Q: The target is a phage tail assembly protein from Aquibium sp. ELW1220.

Target sequence: MARTVTINLREPIEHDGMVIAEVTVRSPKVRDLRAIDVEAGKDATEFDKGIVMASLLTGIPVEAVEEMGASDFAAVSEAVAGFMQAGAAPSSGAA

Starting nanobody, numbered sequentially along the chain: QVQLVESGGGLVQAGGSLRLSCAASGRTSSIFAMGWFRQAQGKEREFVATIIWDIGVAYYTNSVKGRFTISRDDATNTVYLQMNSLKPEDTAIYYCAANSYDNIRLRGGFTNFNYWGQGTQVTVSS

A: All structures and binding effects here are computed predictions, and none has been measured.

Q: The nanobody's I104, in CDR3, rests against target E39 and L56. Is I104→Y something I'd regret ordering?

A: Probably; predicted binding gets worse. Tyrosine keeps the E39 contact and hydrogen-bonds to the backbone of target A35, but leaves L56. The new polar bond may not repay the lost hydrophobic contact. The starting design remains the parent sequence, the best so far on which each mutant is built.

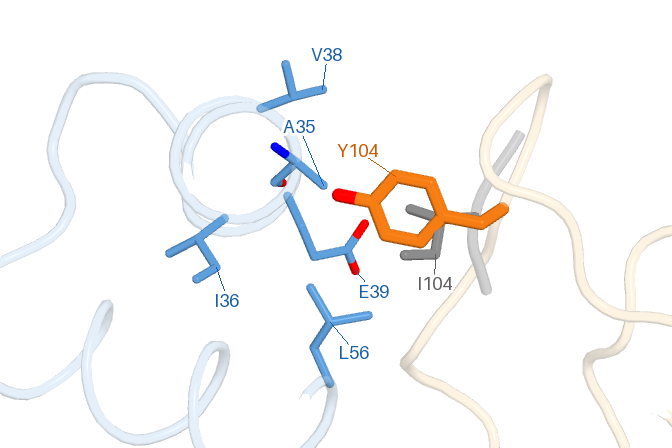
I104→Y near target A35, E39 and L56, with the old side chain gray, the new one orange and target residues blue. The close-ups each come from a single predicted structure, whose polar contacts are dashed; only those that persist from model to model count as bonds in the text.

Q: L106 in CDR3 touches target L56 and forms a backbone-to-backbone hydrogen bond with V62. What's the verdict on L106→G?

A: Very unfavorable: much weaker predicted binding. Glycine only grazes target E39. The V62 bond disappears, as do the backbone bonds from nanobody G108 and G109 to target E63. Leucine probably anchors this stretch of loop, which flexible glycine cannot do.

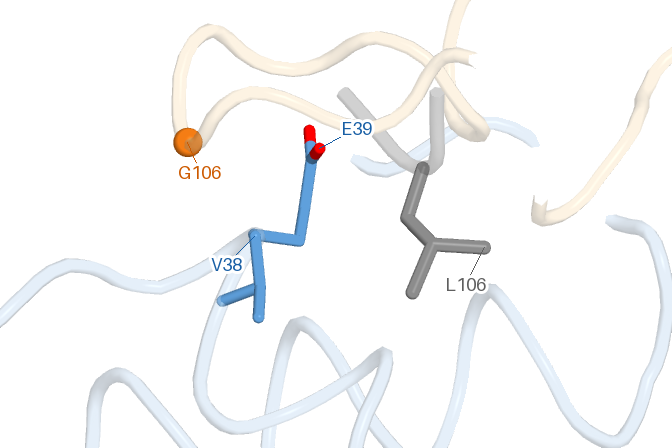
L106→G near target V38 and E39, with the old binder laid onto the new pose.

Q: How would L106→W, a larger replacement for that leucine by target L56 and V62, change the interaction?

A: It is predicted to weaken it. Tryptophan reaches target E39, V52 and V62, but loses L56 and the backbone bond. Its bulk may shift the loop, suggesting that shape matters here as well as hydrophobicity.

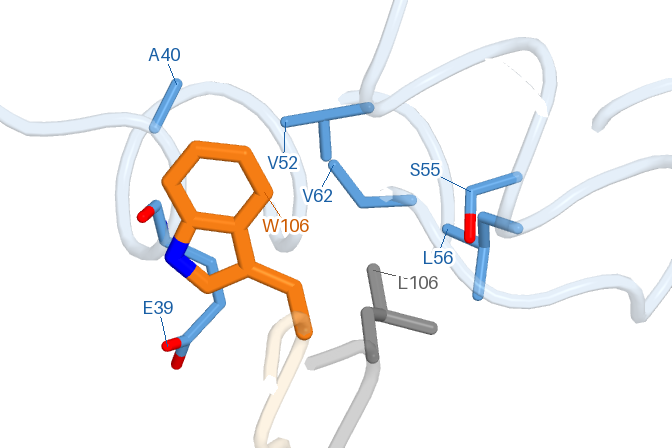
L106→W among target E39, V52, L56 and V62.

Q: Y101 in CDR3 hydrogen-bonds to target R26 and D32 and lies against R31, D32 and A35. What is the net effect of Y101→F?

A: Essentially none is predicted, so the parent sequence stays. Phenylalanine gives up the hydrogen bonds but sits against target R31, A35 and L56. Either the hydroxyl adds little, or the new hydrophobic contact compensates.

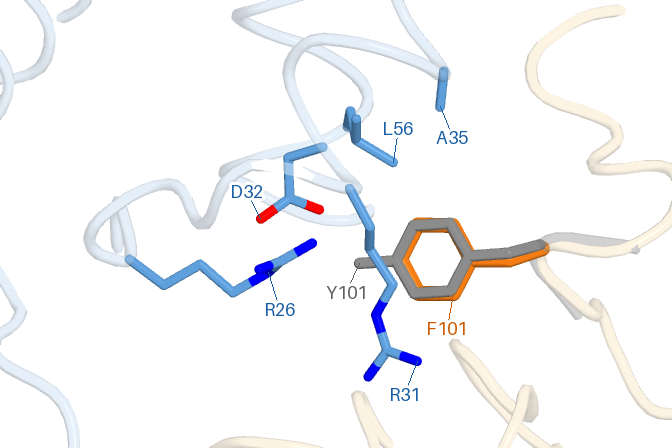
Y101→F beside target R26, R31, D32, A35 and L56.

Q: I52 in CDR2 sits against target G59. Would I regret ordering I52→Y?

A: Probably; modelled binding drops. Tyrosine still touches G59 and adds a hydrogen bond to its backbone, while nanobody N62 loses contact with target M18. The contacts don't clearly explain the loss, though the ring may be too large.

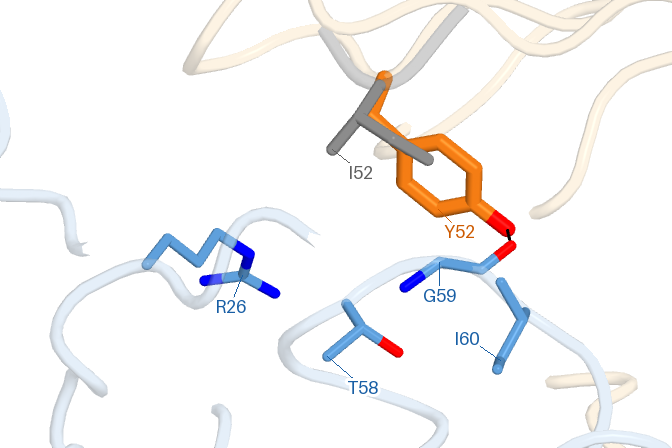
I52→Y near target R26, T58 and G59.

Q: Returning to Y101, which meets target R26, R31, D32 and A35, what's the verdict on Y101→Q?

A: Unfavorable: weaker predicted binding. Glutamine touches target R31 and hydrogen-bonds to D32, but loses R26 and A35. Since phenylalanine is tolerated, the ring's surface seems to matter more than hydrogen bonding.

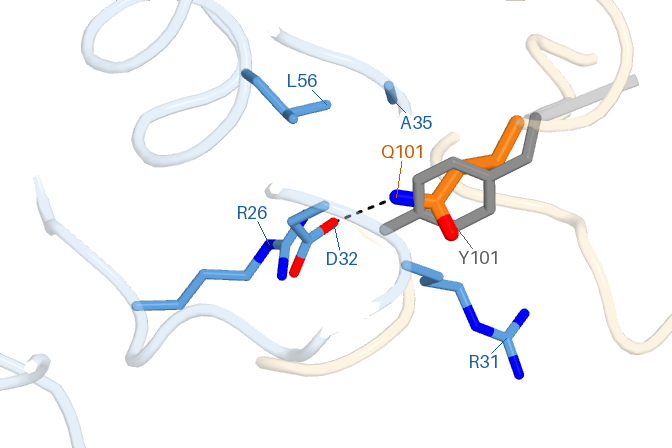
Y101→Q beside target R26, R31, D32 and A35.

Q: The nanobody's F32, in CDR1, leans on target L56. How would F32→Y change the interaction?

A: It is expected to strengthen it, and this mutant becomes the parent sequence. Tyrosine keeps the L56 contact and adds a hydrogen bond to that residue's backbone, while nanobody L106 gains contact with target E39. The gain likely comes from adding a polar bond without sacrificing the ring's fit.

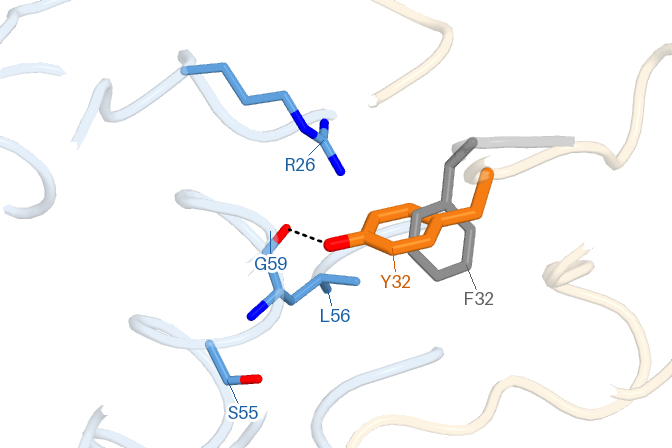
F32→Y near target S55, L56 and G59.

Q: I52 touches target G59, Y101 meets R26, R31, D32 and A35, and CDR3's R107 contacts V62 and now forms a salt bridge with E39. What is the net effect of I52→T/Y101→W/R107→V?

A: A large predicted loss. Threonine hardly reaches target G59, tryptophan touches R31, A35 and L56 without hydrogen bonding, and valine keeps V62 but cannot form the salt bridge. Nanobody S29 also loses its backbone bond to target R31. No single mutation can be blamed.

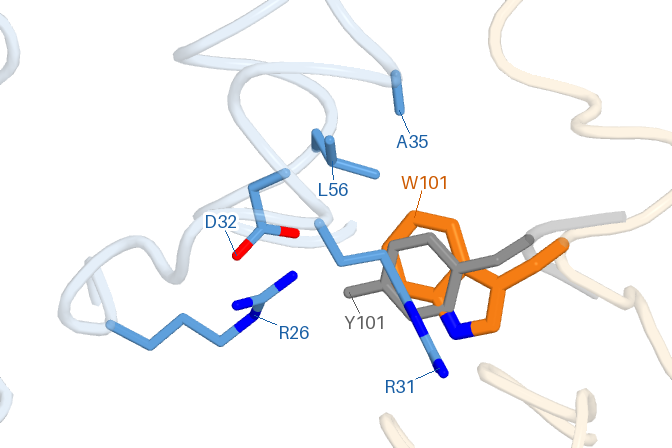
Y101→W, one of this mutant's changes, near target R31, A35 and L56.

Q: I55 in CDR2 lies against target T4 and R26. Is I55→Y an order I'd regret?

A: No, predicted binding improves, making this the new parent sequence. Tyrosine keeps those contacts and extends to target S27. Nearby, nanobody I52 and D54 now touch target R26, and D54 gains a salt bridge with R31. The broader ring probably helps seat CDR2 against this positively charged patch.

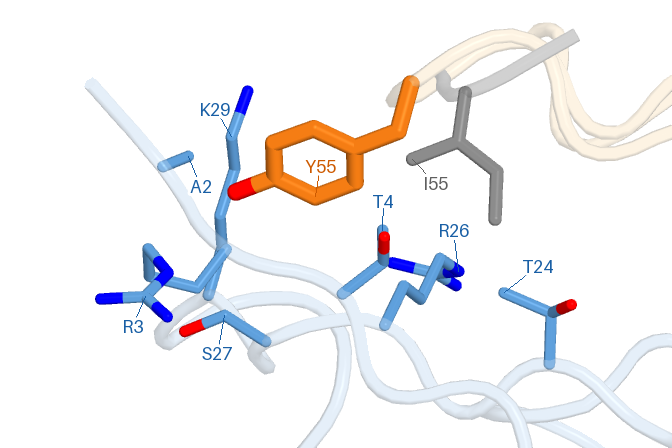
I55→Y beside target T4, R26 and S27.

Q: In this parent sequence, Y101 still meets target R26, R31, D32 and A35. What's the verdict on Y101→Q here?

A: Very unfavorable: predicted binding falls sharply. Glutamine only brushes target R26, R31 and D32. Nanobody S29 loses its bond to R31, and I52 and D54 no longer nestle against R26. The ring may support the neighboring loops' contacts as well as its own.

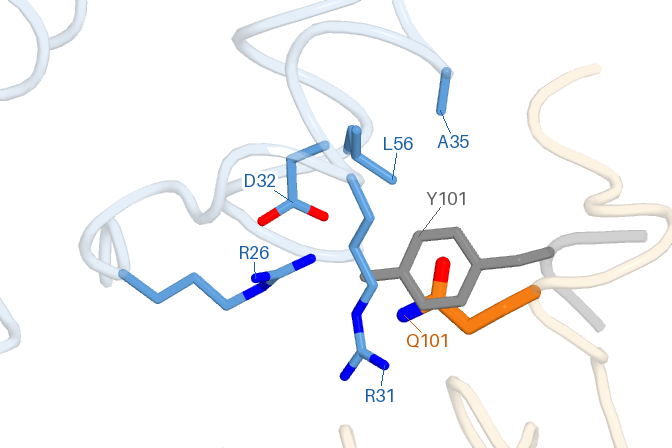
Y101→Q in the updated parent sequence, near target R26, R31 and D32.

Q: I52 contacts target R26 and G59. In CDR3, R105 has no consistent partner, and G109 skims target H15, D16, P61 and E63. How would I52→L/R105→Q/G109→L change the interaction?

A: It is predicted to strengthen it, and all three mutations carry forward. L52 keeps the same partners, Q105 still has none, and L109 settles against target G59, I60 and P61. Nanobody Y59 gains target V23, L106 gains V52 and R107 forms a salt bridge with E66, though F110 loses D16 and I20. Covering hydrophobic surface with L109 is a plausible reason, but its contribution isn't isolated.

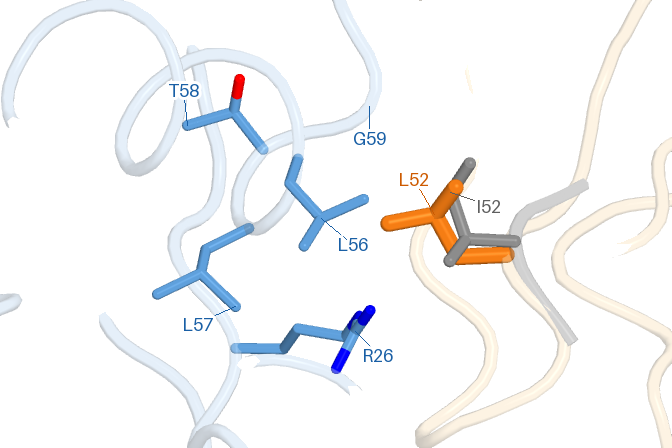
I52→L, one of this mutant's changes, near target R26 and G59.

Q: S30 in CDR1 makes no lasting contact with the target. What is the net effect of S30→Q?

A: No real change is predicted, and serine stays. Glutamine just grazes target R31, probably too peripheral a contact to matter.

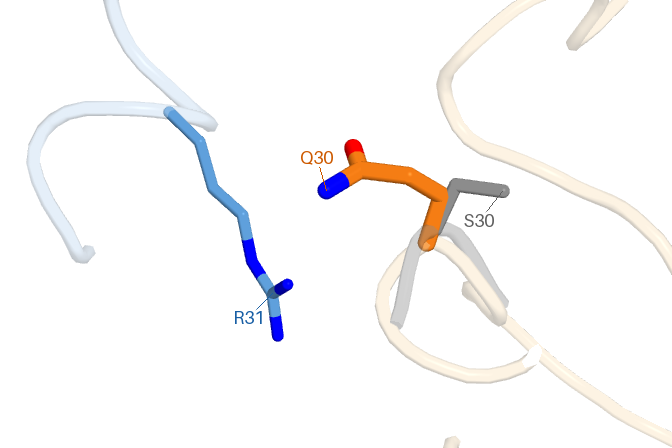
S30→Q near target R31.

Q: L52 touches target R26 and G59. L106 contacts E39, V52, L56 and V62, bonding to V62's backbone, and CDR3's T111 brushes target D16. Would I regret ordering L52→W/L106→K/T111→Y?

A: Very likely; predicted binding is far worse. The mutant has no reliable modelled placement, so its contacts are unknown. Crowding at 52 or a charge in L106's largely hydrophobic site could contribute, but the effects can't be separated.

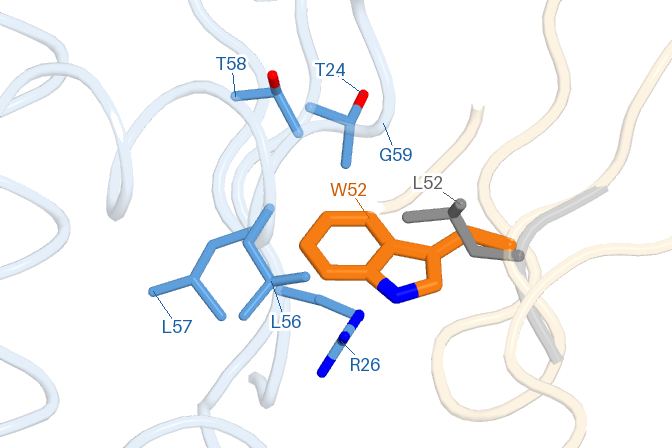
L52→W near target R26 and G59, with the mutant laid onto the parent sequence's pose.

Q: V57 in CDR2 rests on target T24. What's the verdict on V57→A?

A: Unfavorable: weaker computed binding. Alanine still touches T24, but nanobody L52 loses target R26, and D54 loses its salt bridge to R31 and its close fit against K29. Valine's extra bulk may brace CDR2.

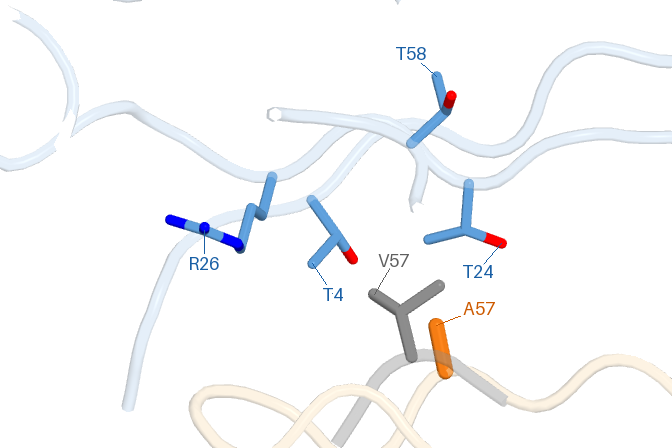
V57→A near target T4, T24 and R26.

Q: Y101 meets target R26, R31, D32 and A35, I104 touches E39, and R107 contacts V62 and E63 while pairing with E66. How would Y101→P/I104→L/R107→K change the interaction?

A: It is predicted to weaken it greatly, and no dependable bound arrangement emerges. Proline is a natural suspect because it removes the aromatic ring and constrains the backbone, but the milder substitutions may contribute too.

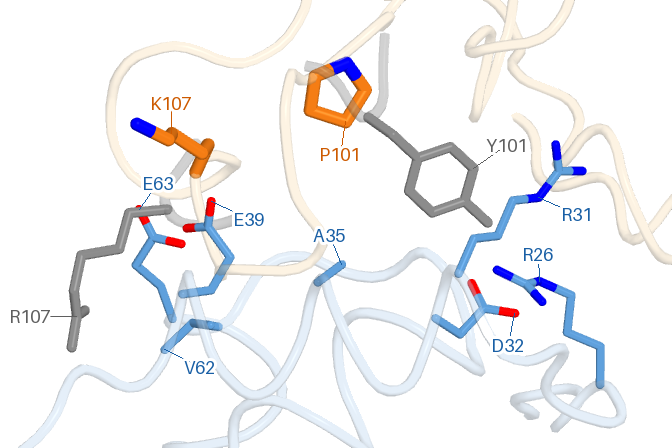
Y101→P and R107→K near target R31, D32, V62 and E63, with the mutant laid onto the parent sequence's pose.

Q: Nanobody Y32 touches and hydrogen-bonds to target L56, Y101 meets R26, R31, D32 and A35, and CDR3's F110 covers M18, I60 and P61. What is the net effect of Y32→F/Y101→I/F110→L?

A: A large loss in predicted binding. F32 touches target L56 without the hydrogen bond, I101 keeps only A35, and L110 loses I60. CDR2 also loosens around target R26 and V23. This agrees with the earlier preferences at nanobody positions 32 and 101, though each mutation's share is unknown.

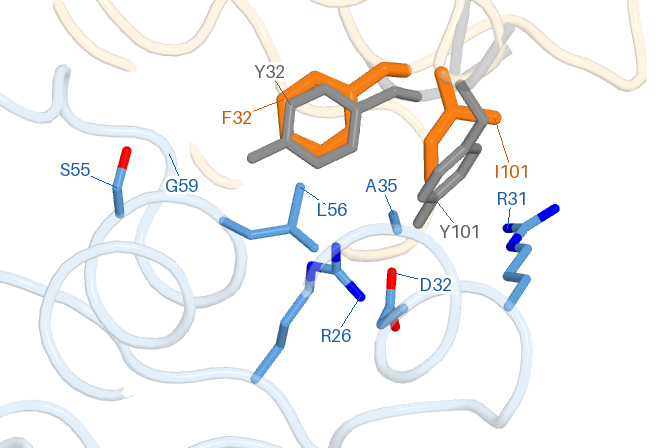
Y101→I and Y32→F near target R26, D32, A35 and L56.

Q: Y59 in CDR2 lies against target V23, T58, G59 and I60, and hydrogen-bonds to the backbones of T24 and T58. Is Y59→R something I'd regret ordering?

A: Probably; predicted binding gets worse, so tyrosine stays. Arginine touches target G59 and I60 and bonds to G59's backbone, but loses V23, T24 and T58. Nanobody L52 and L109 gain contacts, while Y32 and Y101 lose their bonds to target L56 and R26. A flexible, charged chain probably suits this uncharged patch less well than a ring.

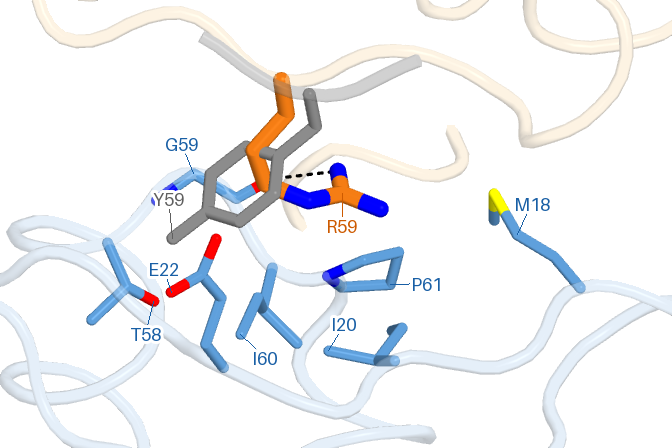
Y59→R near target T58, G59 and I60.

Q: Which design is best overall?

A: The one carrying F32→Y/I52→L/I55→Y/R105→Q/G109→L. Its predicted binding is far better than the starting nanobody's, and its interface is modelled with confidence.

Its sequence: QVQLVESGGGLVQAGGSLRLSCAASGRTSSIYAMGWFRQAQGKEREFVATILWDYGVAYYTNSVKGRFTISRDDATNTVYLQMNSLKPEDTAIYYCAANSYDNIQLRGLFTNFNYWGQGTQVTVSS

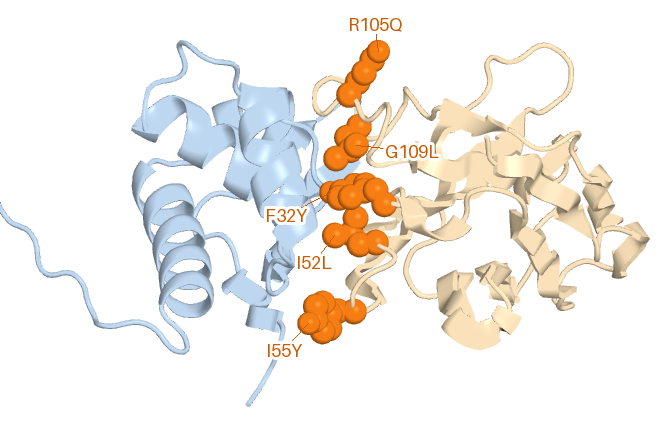
The final complex, with the target pale blue, the nanobody pale orange and side chains that differ from the start as orange spheres.

Q: What does this target want from a binder?

A: The predictions favor aromatic and hydrophobic side chains that fit closely, supported by hydrogen bonds to the target's backbone. In CDR3, that means leucine at 106 against target L56 and V62, tyrosine or phenylalanine at 101 beside R31 and A35, and isoleucine over tyrosine at 104. L109 and F110 cover target I60 and P61, though neither is tested alone.

In the other loops, they favor tyrosine at 32 for target L56, at 55 for T4, R26 and S27, and at 59 for the patch around T58. Valine suits 57, and a medium-sized aliphatic residue seems to suit 52. Nanobody D54 complements target R26, K29 and R31, and R107 pairs with E66, although the value of these salt bridges isn't isolated.

The predictions argue against large rings at 52, 104 and 106, shrinking 57 or 106, and replacing the rings at 59 and 101 with flexible polar chains. A new hydrogen bond looks most useful when the existing fit is preserved.